Researcher: The site on this putative fimbrial usher from Klebsiella pneumoniae mixes hydrophobic side chains with charged and polar groups, across strands and loops. A nanobody has to cover the greasy parts without leaving buried polar groups unpaired.

The target sequence is: MSNFWGAVHPTRGAIVRAEYKTAIGHRVLMTLTRPGGKPVPFGAMASLLKSEENASIVGDGGEVLLSGLPQKGTLQVKWGNGQGQETTCRADYIAHKSAGASGLWNATSVCQ

The starting nanobody is: QVQLQESGGGLVQAGGSLRLSCAASRSDYRIVSMNWYRQPPGMQRELVATILGYAKPSYADSVKGRFTISRDRARNTVYLQMNSLKPEDTGVYYCNAFLESPRTGTIRSYWGQGTQVTVSS

In silico complex, binder last:
Amino acid sequence: MSNFWGAVHPTRGAIVRAEYKTAIGHRVLMTLTRPGGKPVPFGAMASLLKSEENASIVGDGGEVLLSGLPQKGTLQVKWGNGQGQETTCRADYIAHKSAGASGLWNATSVCQ
Amino acid sequence: QVQLQESGGGLVQAGGSLRLSCAASRSDYRIVSMNWYRQPPGMQRELVATILGYAKPSYADSVKGRFTISRDRARNTVYLQMNSLKPEDTGVYYCNAFLESPRTGTIRSYWGQGTQVTVSS
Repeated sequence: MSNFWGAVHPTRGAIVRAEYKTAIGHRVLMTLTRPGGKPVPFGAMASLLKSEENASIVGDGGEVLLSGLPQKGTLQVKWGNGQGQETTCRADYIAHKSAGASGLWNATSVCQ
Repeated sequence: QVQLQESGGGLVQAGGSLRLSCAASRSDYRIVSMNWYRQPPGMQRELVATILGYAKPSYADSVKGRFTISRDRARNTVYLQMNSLKPEDTGVYYCNAFLESPRTGTIRSYWGQGTQVTVSS
């Protein structure tokens, strides 16, 4: 069974409605901190402010790998506290190409 | 469409080990991140481990030193090795991945159906 060729078609949401991208963005390893210098918490979800399609999960030290990003932009970051409350913050970033890295870009930003 | 399949759950005595596997049905998608969550009985799902692309893994404090996430690129599979298991590790373990489509470049989140892990005292 293949997903496109006869698999369950609509049960996973609207994947067939996704617009095709005509331009390739950057892969950015982002380091996110909060005011006061603490990292954004492990398990937070980070995405481009205007698009949930460019999302990923924050690991240790506030690090998150995102693909398809413009060189500069704004992320929305959200996480829960296990008590039903959700915290959000926004991070403006400017990505820079890594020396010696194979196509990876880097940014550090404060999420507030 | 992309499907994630977990395996390796089961019943184990405290102090024992289990190895969970998560296989993606499509190998042509690029992994942005692969994640293991667990849902203990009566509790909310919580992140246990994540591996960012092929970078270093990260872990919840409650499992550091006992759990190891790794990837087998040849098999397009991610593993969670769980050692020194405790009754509080009991729950349904879910694989989650953010995958980039090779055709469109769109990144979407996919979930497996979960596998039960039960640690008896």

Modeller: Every structure here, and every rise, fall or lack of change in affinity, is computed rather than measured. Numbering runs sequentially along each chain, with no antibody scheme.

Researcher: The first mutant combines Leu52Arg in CDR2 with Arg108Ile in CDR3. Leu52 grazes target Ile57, Glu63, Val64 and Leu65, while Arg108 forms a salt bridge with target Glu53. What happens?

Modeller: Predicted affinity falls, so the starting design remains the incumbent, our best so far. Arg52 hydrogen-bonds to the backbone of target Glu63, and Ile108 meets target His9 and Glu19. However, the binder shifts, and its Ser33, Asn35 and Thr106 lose contacts, which probably outweighs the gains.

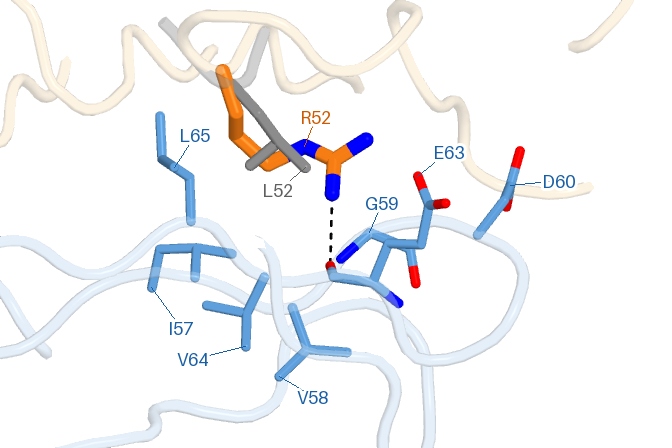
Leu52Arg near target Ile57, Glu63 and Leu65, with the old side chain gray, the new one orange and target residues blue. Throughout, dashed lines are the polar contacts of just the one model drawn; only those that persist from model to model count as bonds in the text.

Researcher: What about Gly53Pro with Thr104Asn? Gly53 brushes target Leu65, and Thr104 has no stable partner.

Modeller: Predicted affinity holds level, and neither mutation is kept. In a shifted pose, Pro53 rests on target Leu65 and binder Phe98 reaches target Met45, apparently for little net benefit.

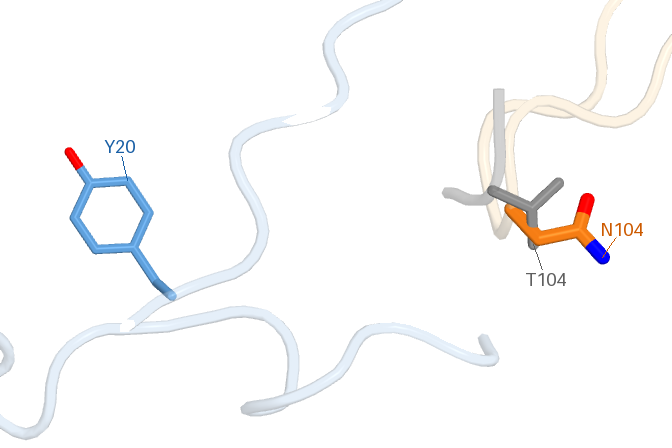
Thr104Asn, shown with target Tyr20.

Researcher: Next come Asn35Val, Ser58Glu and Tyr110Val. Asn35 lies against target Ile57, and Tyr110 makes no lasting contact. Ser58 sits against target Phe42, Gly59 and Asp60, hydrogen-bonding to the Asp60 backbone.

Modeller: Predicted affinity falls sharply, and no reliable binding arrangement emerges. Glutamate may crowd the serine's niche and repel target Asp60, though the other mutations could contribute.

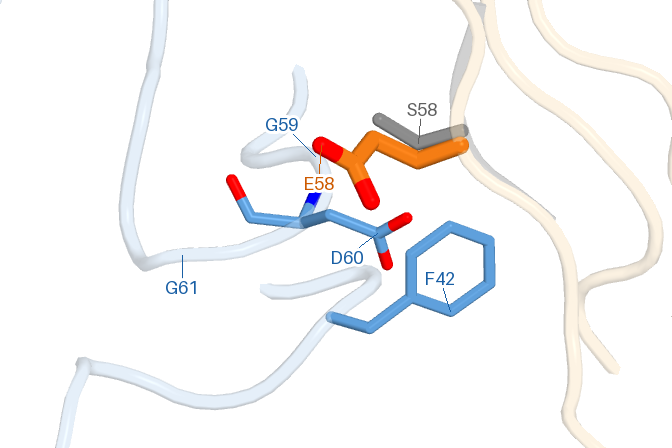
Ser58Glu laid onto the earlier pose, beside target Phe42, Gly59 and Asp60.

Researcher: And Arg108Leu alone, replacing the arginine that pairs with target Glu53?

Modeller: There is little change in predicted affinity, and the incumbent stays. The pose moves and Leu108 finds no steady partner, suggesting that the salt bridge is dispensable, as exposed ones often are.

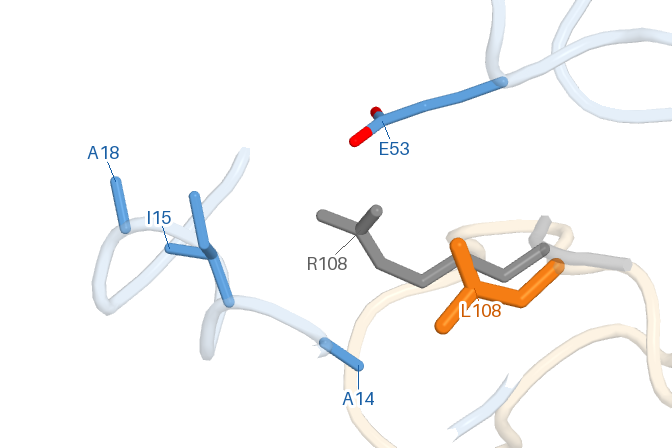
Arg108Leu with target Ala14, Ile15, Ala18 and Glu53.

Researcher: How does Leu52Phe with Ser58Tyr fare? Aromatic rings replace the leucine skimming target Leu65 and the serine bonded to target Asp60.

Modeller: The mutant shows a large fall in predicted affinity. It has no trustworthy pose to inspect, but either ring might be too bulky for its place.

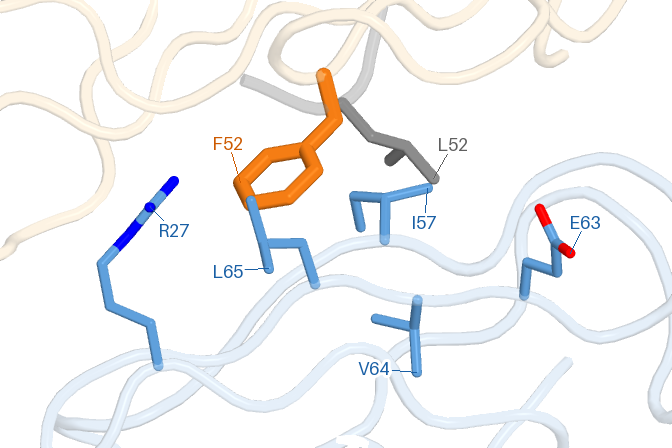
Leu52Phe overlaid on the earlier pose, near target Ile57, Glu63 and Leu65.

Researcher: Ser101Gly changes a CDR3 residue with no persistent target contact. Does it matter?

Modeller: Predicted affinity is essentially unchanged, so Ser101 stays. The glycine also lacks a partner, although binder Val32 now leans on target Leu65. This side chain seems to contribute little.

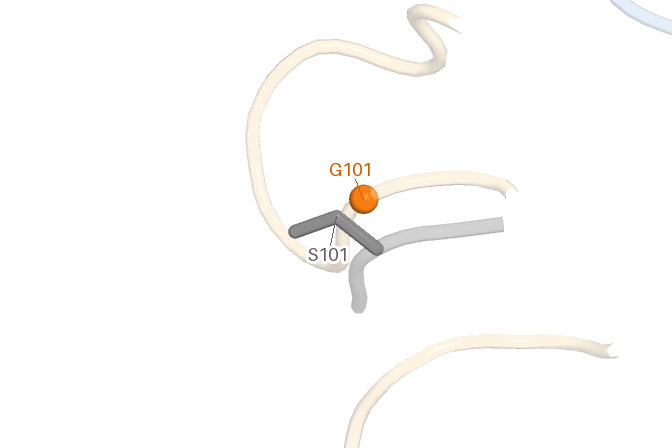
Ser101Gly, with no target residue close enough to draw.

Researcher: Consider Ser58Trp with Phe98Leu. Ser58 adjoins target Phe42, Gly59 and Asp60, while Phe98 in CDR3 covers target Ala55, Ser56 and Ile57.

Modeller: Predicted affinity falls steeply, leaving the binder's placement uncertain. Every mutant that enlarges Ser58 behaves this way, which suggests a tight space suited to serine, although none changes that position alone.

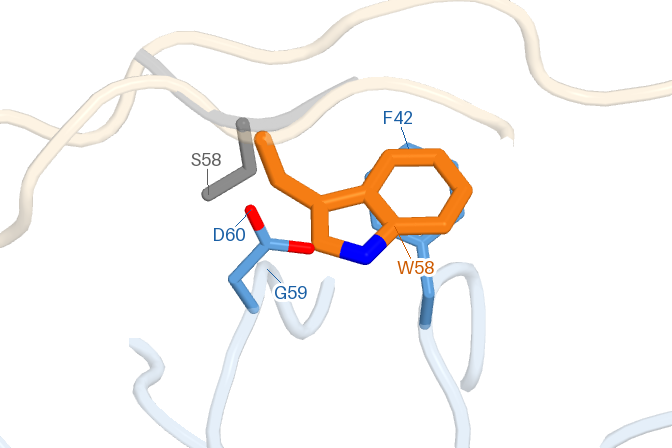
Ser58Trp superimposed on the earlier pose, with target Phe42, Gly59 and Asp60.

Researcher: Glu100Asp shortens a CDR3 acid that just reaches target Ser67. What follows?

Modeller: Predicted affinity stays about where it is, and Glu100 is retained. Aspartate preserves both the charge and the faint contact, which probably explains the tolerance.

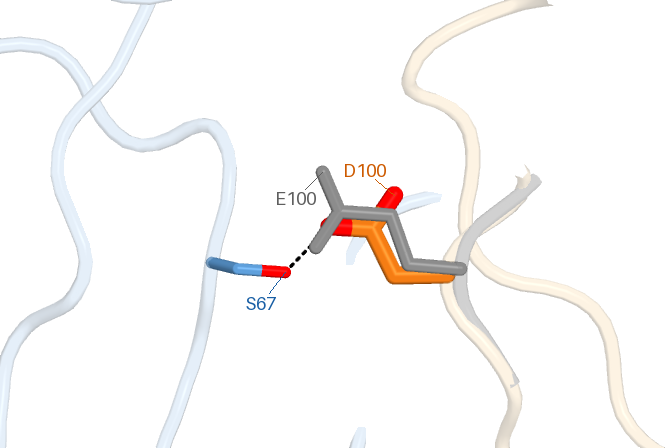
Glu100Asp near target Ser67, with the old binder laid onto the new pose.

Researcher: What of Leu52Gly, removing the side chain that grazes target Ile57, Glu63, Val64 and Leu65?

Modeller: It is neutral for predicted affinity and is not adopted. Gly52 makes no steady contact, but the binder shifts and its Tyr54 settles against target Leu104. The leucine appears unnecessary.

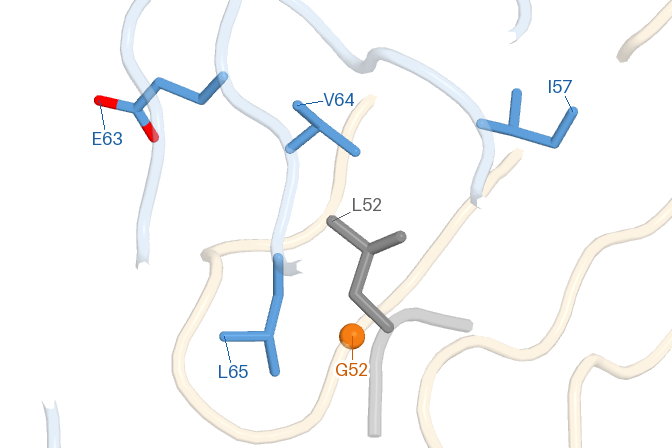
Leu52Gly beside target Ile57, Glu63, Val64 and Leu65.

Researcher: Now take Arg30Asp, Phe98Ile and Tyr110Ile. Arg30 in CDR1 sits near the like charge of target Arg27, Phe98 covers target Ala55 through Ile57, and Tyr110 has no regular partner.

Modeller: Together they make predicted affinity fall. Asp30 scarcely reaches target Arg27, and Ile98 only brushes Ser56 and Ile57. The shifted binder gains packing through Leu52 and Ala60 but loses contacts through Ser33, Asn35 and Arg108. Losing the broad ring may cost more than relieving the repulsion returns.

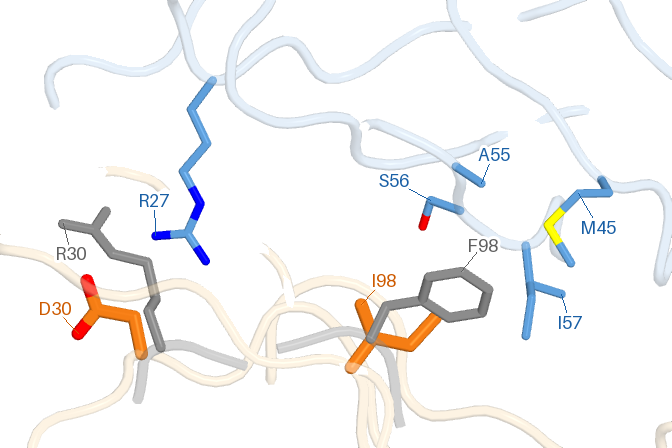
Phe98Ile and Arg30Asp with target Arg27, Ala55, Ser56 and Ile57.

Researcher: Another mutant carries Leu52Ser, Ala55Leu and Thr106Ile. Leu52 has its glancing contacts around target Leu65, binder Ala55 in CDR2 has no stable contact, and Thr106 rests on target Glu53.

Modeller: Predicted affinity rises, and this becomes the incumbent. Leu55 lies against target Leu29, Glu63 and Val64, Ser52 grazes Leu65, and Ile106 still meets Glu53. The pose shifts, bringing binder Tyr54 onto target Leu104. Leucine covering hydrophobic strand surface beyond alanine's reach is a plausible cause, but it is not isolated.

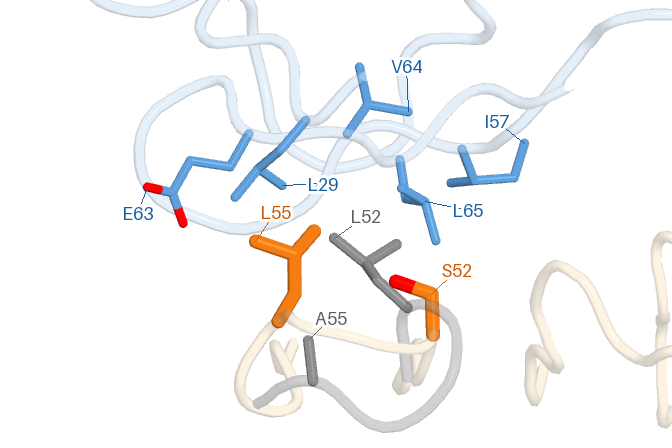
Ala55Leu and Leu52Ser with target Leu29, Glu63, Val64 and Leu65.

Researcher: On that background, what does Arg30Lys do beside the positive charge of target Arg27?

Modeller: Predicted affinity hardly moves, so Arg30 remains. Lysine puts the same charge nearby, presumably preserving any repulsion.

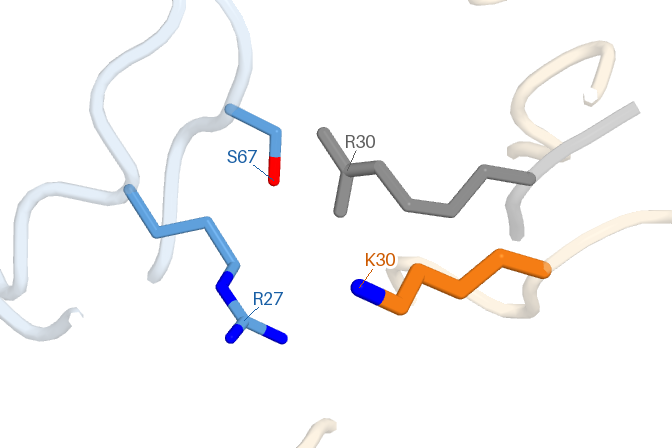
Arg30Lys, shown with target Arg27 and Ser67.

Researcher: And Val32Ile with Gly53Ser? Val32 in CDR1 lightly touches target Ser56, Leu65 and Ser67, while Gly53 brushes Leu65.

Modeller: The pair brings a rise in predicted affinity, and both are carried forward. Their contacts remain light, and binder Lys64 loses a salt bridge to target Asp60, so the contacts do not explain the gain.

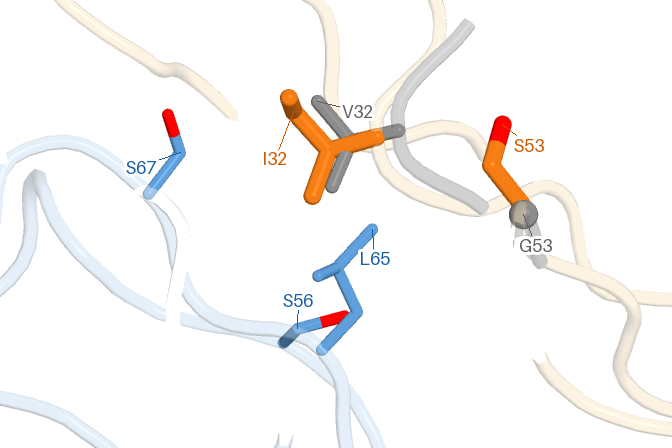
Val32Ile and Gly53Ser near target Ser56, Leu65 and Ser67.

Researcher: What about Ser52Arg, Ser53Gly and Arg103Thr? Both serines skim target Leu65, and Arg103 in CDR3 leans on target Tyr20.

Modeller: Predicted affinity falls a long way, and the incumbent stands. Arg52 bonds to the backbone of target Glu63, Gly53 still skims Leu65, and Thr103 grazes Thr22. Binder Ile107 gains contact with target Asn54, but Leu55 comes off target Glu63 and Val64. Arginine may displace that leucine, though the other mutations could also hurt.

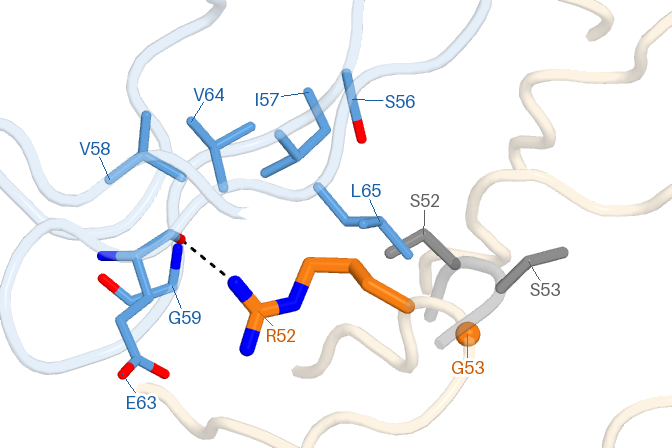
Ser52Arg and Ser53Gly with target Ile57, Glu63, Val64 and Leu65.

Researcher: Ile107Thr puts a hydroxyl on a CDR3 residue that rests against target Ser67. How does it compare?

Modeller: Here predicted affinity rises, and Thr107 joins the incumbent. It hydrogen-bonds to target Ser67 and nestles against Asn54, with hydrogen bonding there that includes a backbone-to-backbone link. Binder Ile32 also closes onto target Leu65 and Ser67. Threonine probably suits this polar edge by keeping a branched shape while offering a bonding partner.

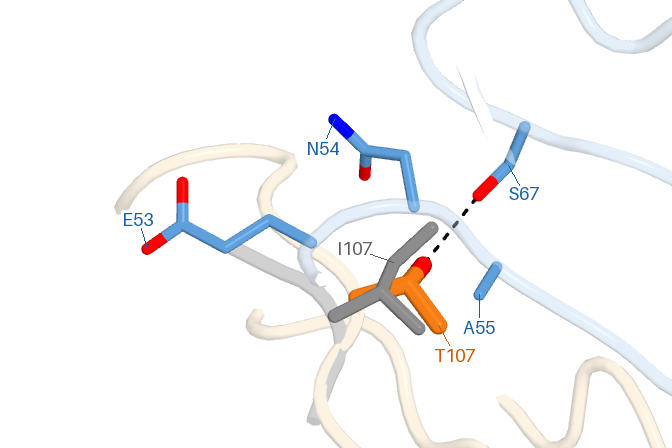
Ile107Thr among target Glu53, Asn54, Ala55 and Ser67.

Researcher: How about Ser52Thr, Tyr54Asp and Glu100Thr? Ser52 grazes target Leu65, and Glu100 grazes Ser67. Tyr54 in CDR2 hydrogen-bonds to target Arg27 and lies across Arg27, Leu29, Leu65 and Leu104.

Modeller: Predicted affinity falls heavily, and none is kept. Asp54 forms a salt bridge with target Arg27 but abandons the leucines. Thr52 presses on target Leu65, Thr100 still grazes Ser67, and binder Ala60 leaves target Phe42. The likeliest reading is that a charge pair cannot replace aromatic cover of that hydrophobic patch.

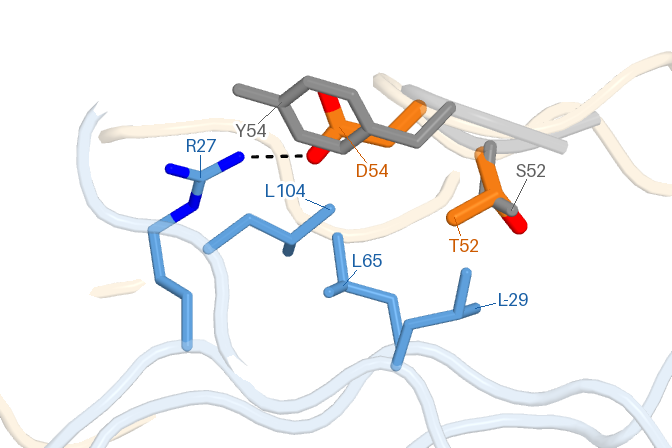
Tyr54Asp and Ser52Thr with target Arg27, Leu29, Leu65 and Leu104.

Researcher: Which design is best overall?

Modeller: The one carrying Val32Ile, Leu52Ser, Gly53Ser, Ala55Leu, Thr106Ile and Ile107Thr. Its predicted affinity is far above that of the start, and its interface is confidently modelled.

Its sequence is: QVQLQESGGGLVQAGGSLRLSCAASRSDYRIISMNWYRQPPGMQRELVATISSYLKPSYADSVKGRFTISRDRARNTVYLQMNSLKPEDTGVYYCNAFLESPRTGITRSYWGQGTQVTVSS

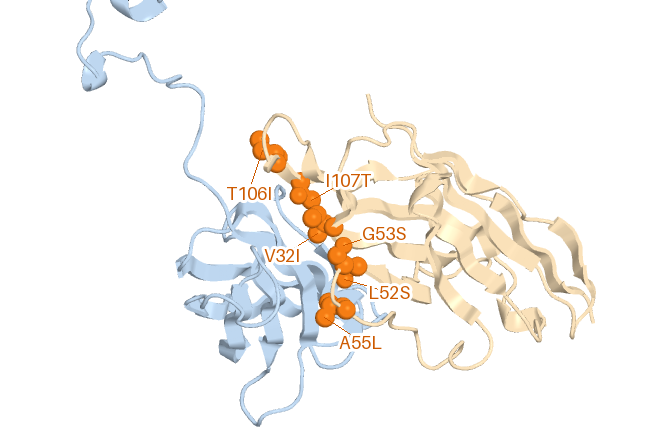
The whole final complex, with the target pale blue, the binder pale orange and side chains that differ from the start as orange spheres.

Researcher: So what does this target want from a binder?

Modeller: The predictions favor hydrophobic cover for its strands: binder Tyr54 over the leucine patch, Leu55 against target Leu29 and Val64, Ile32 on Leu65, and Phe98 across Ala55 through Ile57. Framework Leu47 and Ala60 meet target Phe42. Alongside these, they favor small hydroxyl side chains, with binder Ser33 bonding to target Ser56, Ser58 to the Asp60 backbone, and Thr107 to Ser67. Only Thr107 has its benefit shown by a single mutation.

Binder positions 30, 100, 101 and 108 tolerate the single mutations tried. With the caution that the evidence comes from combined mutations, the predictions argue against enlarging Ser58, putting arginine at 52, or giving up the aromatic rings at 54 and 98, even where a new salt bridge or hydrogen bond appears in exchange.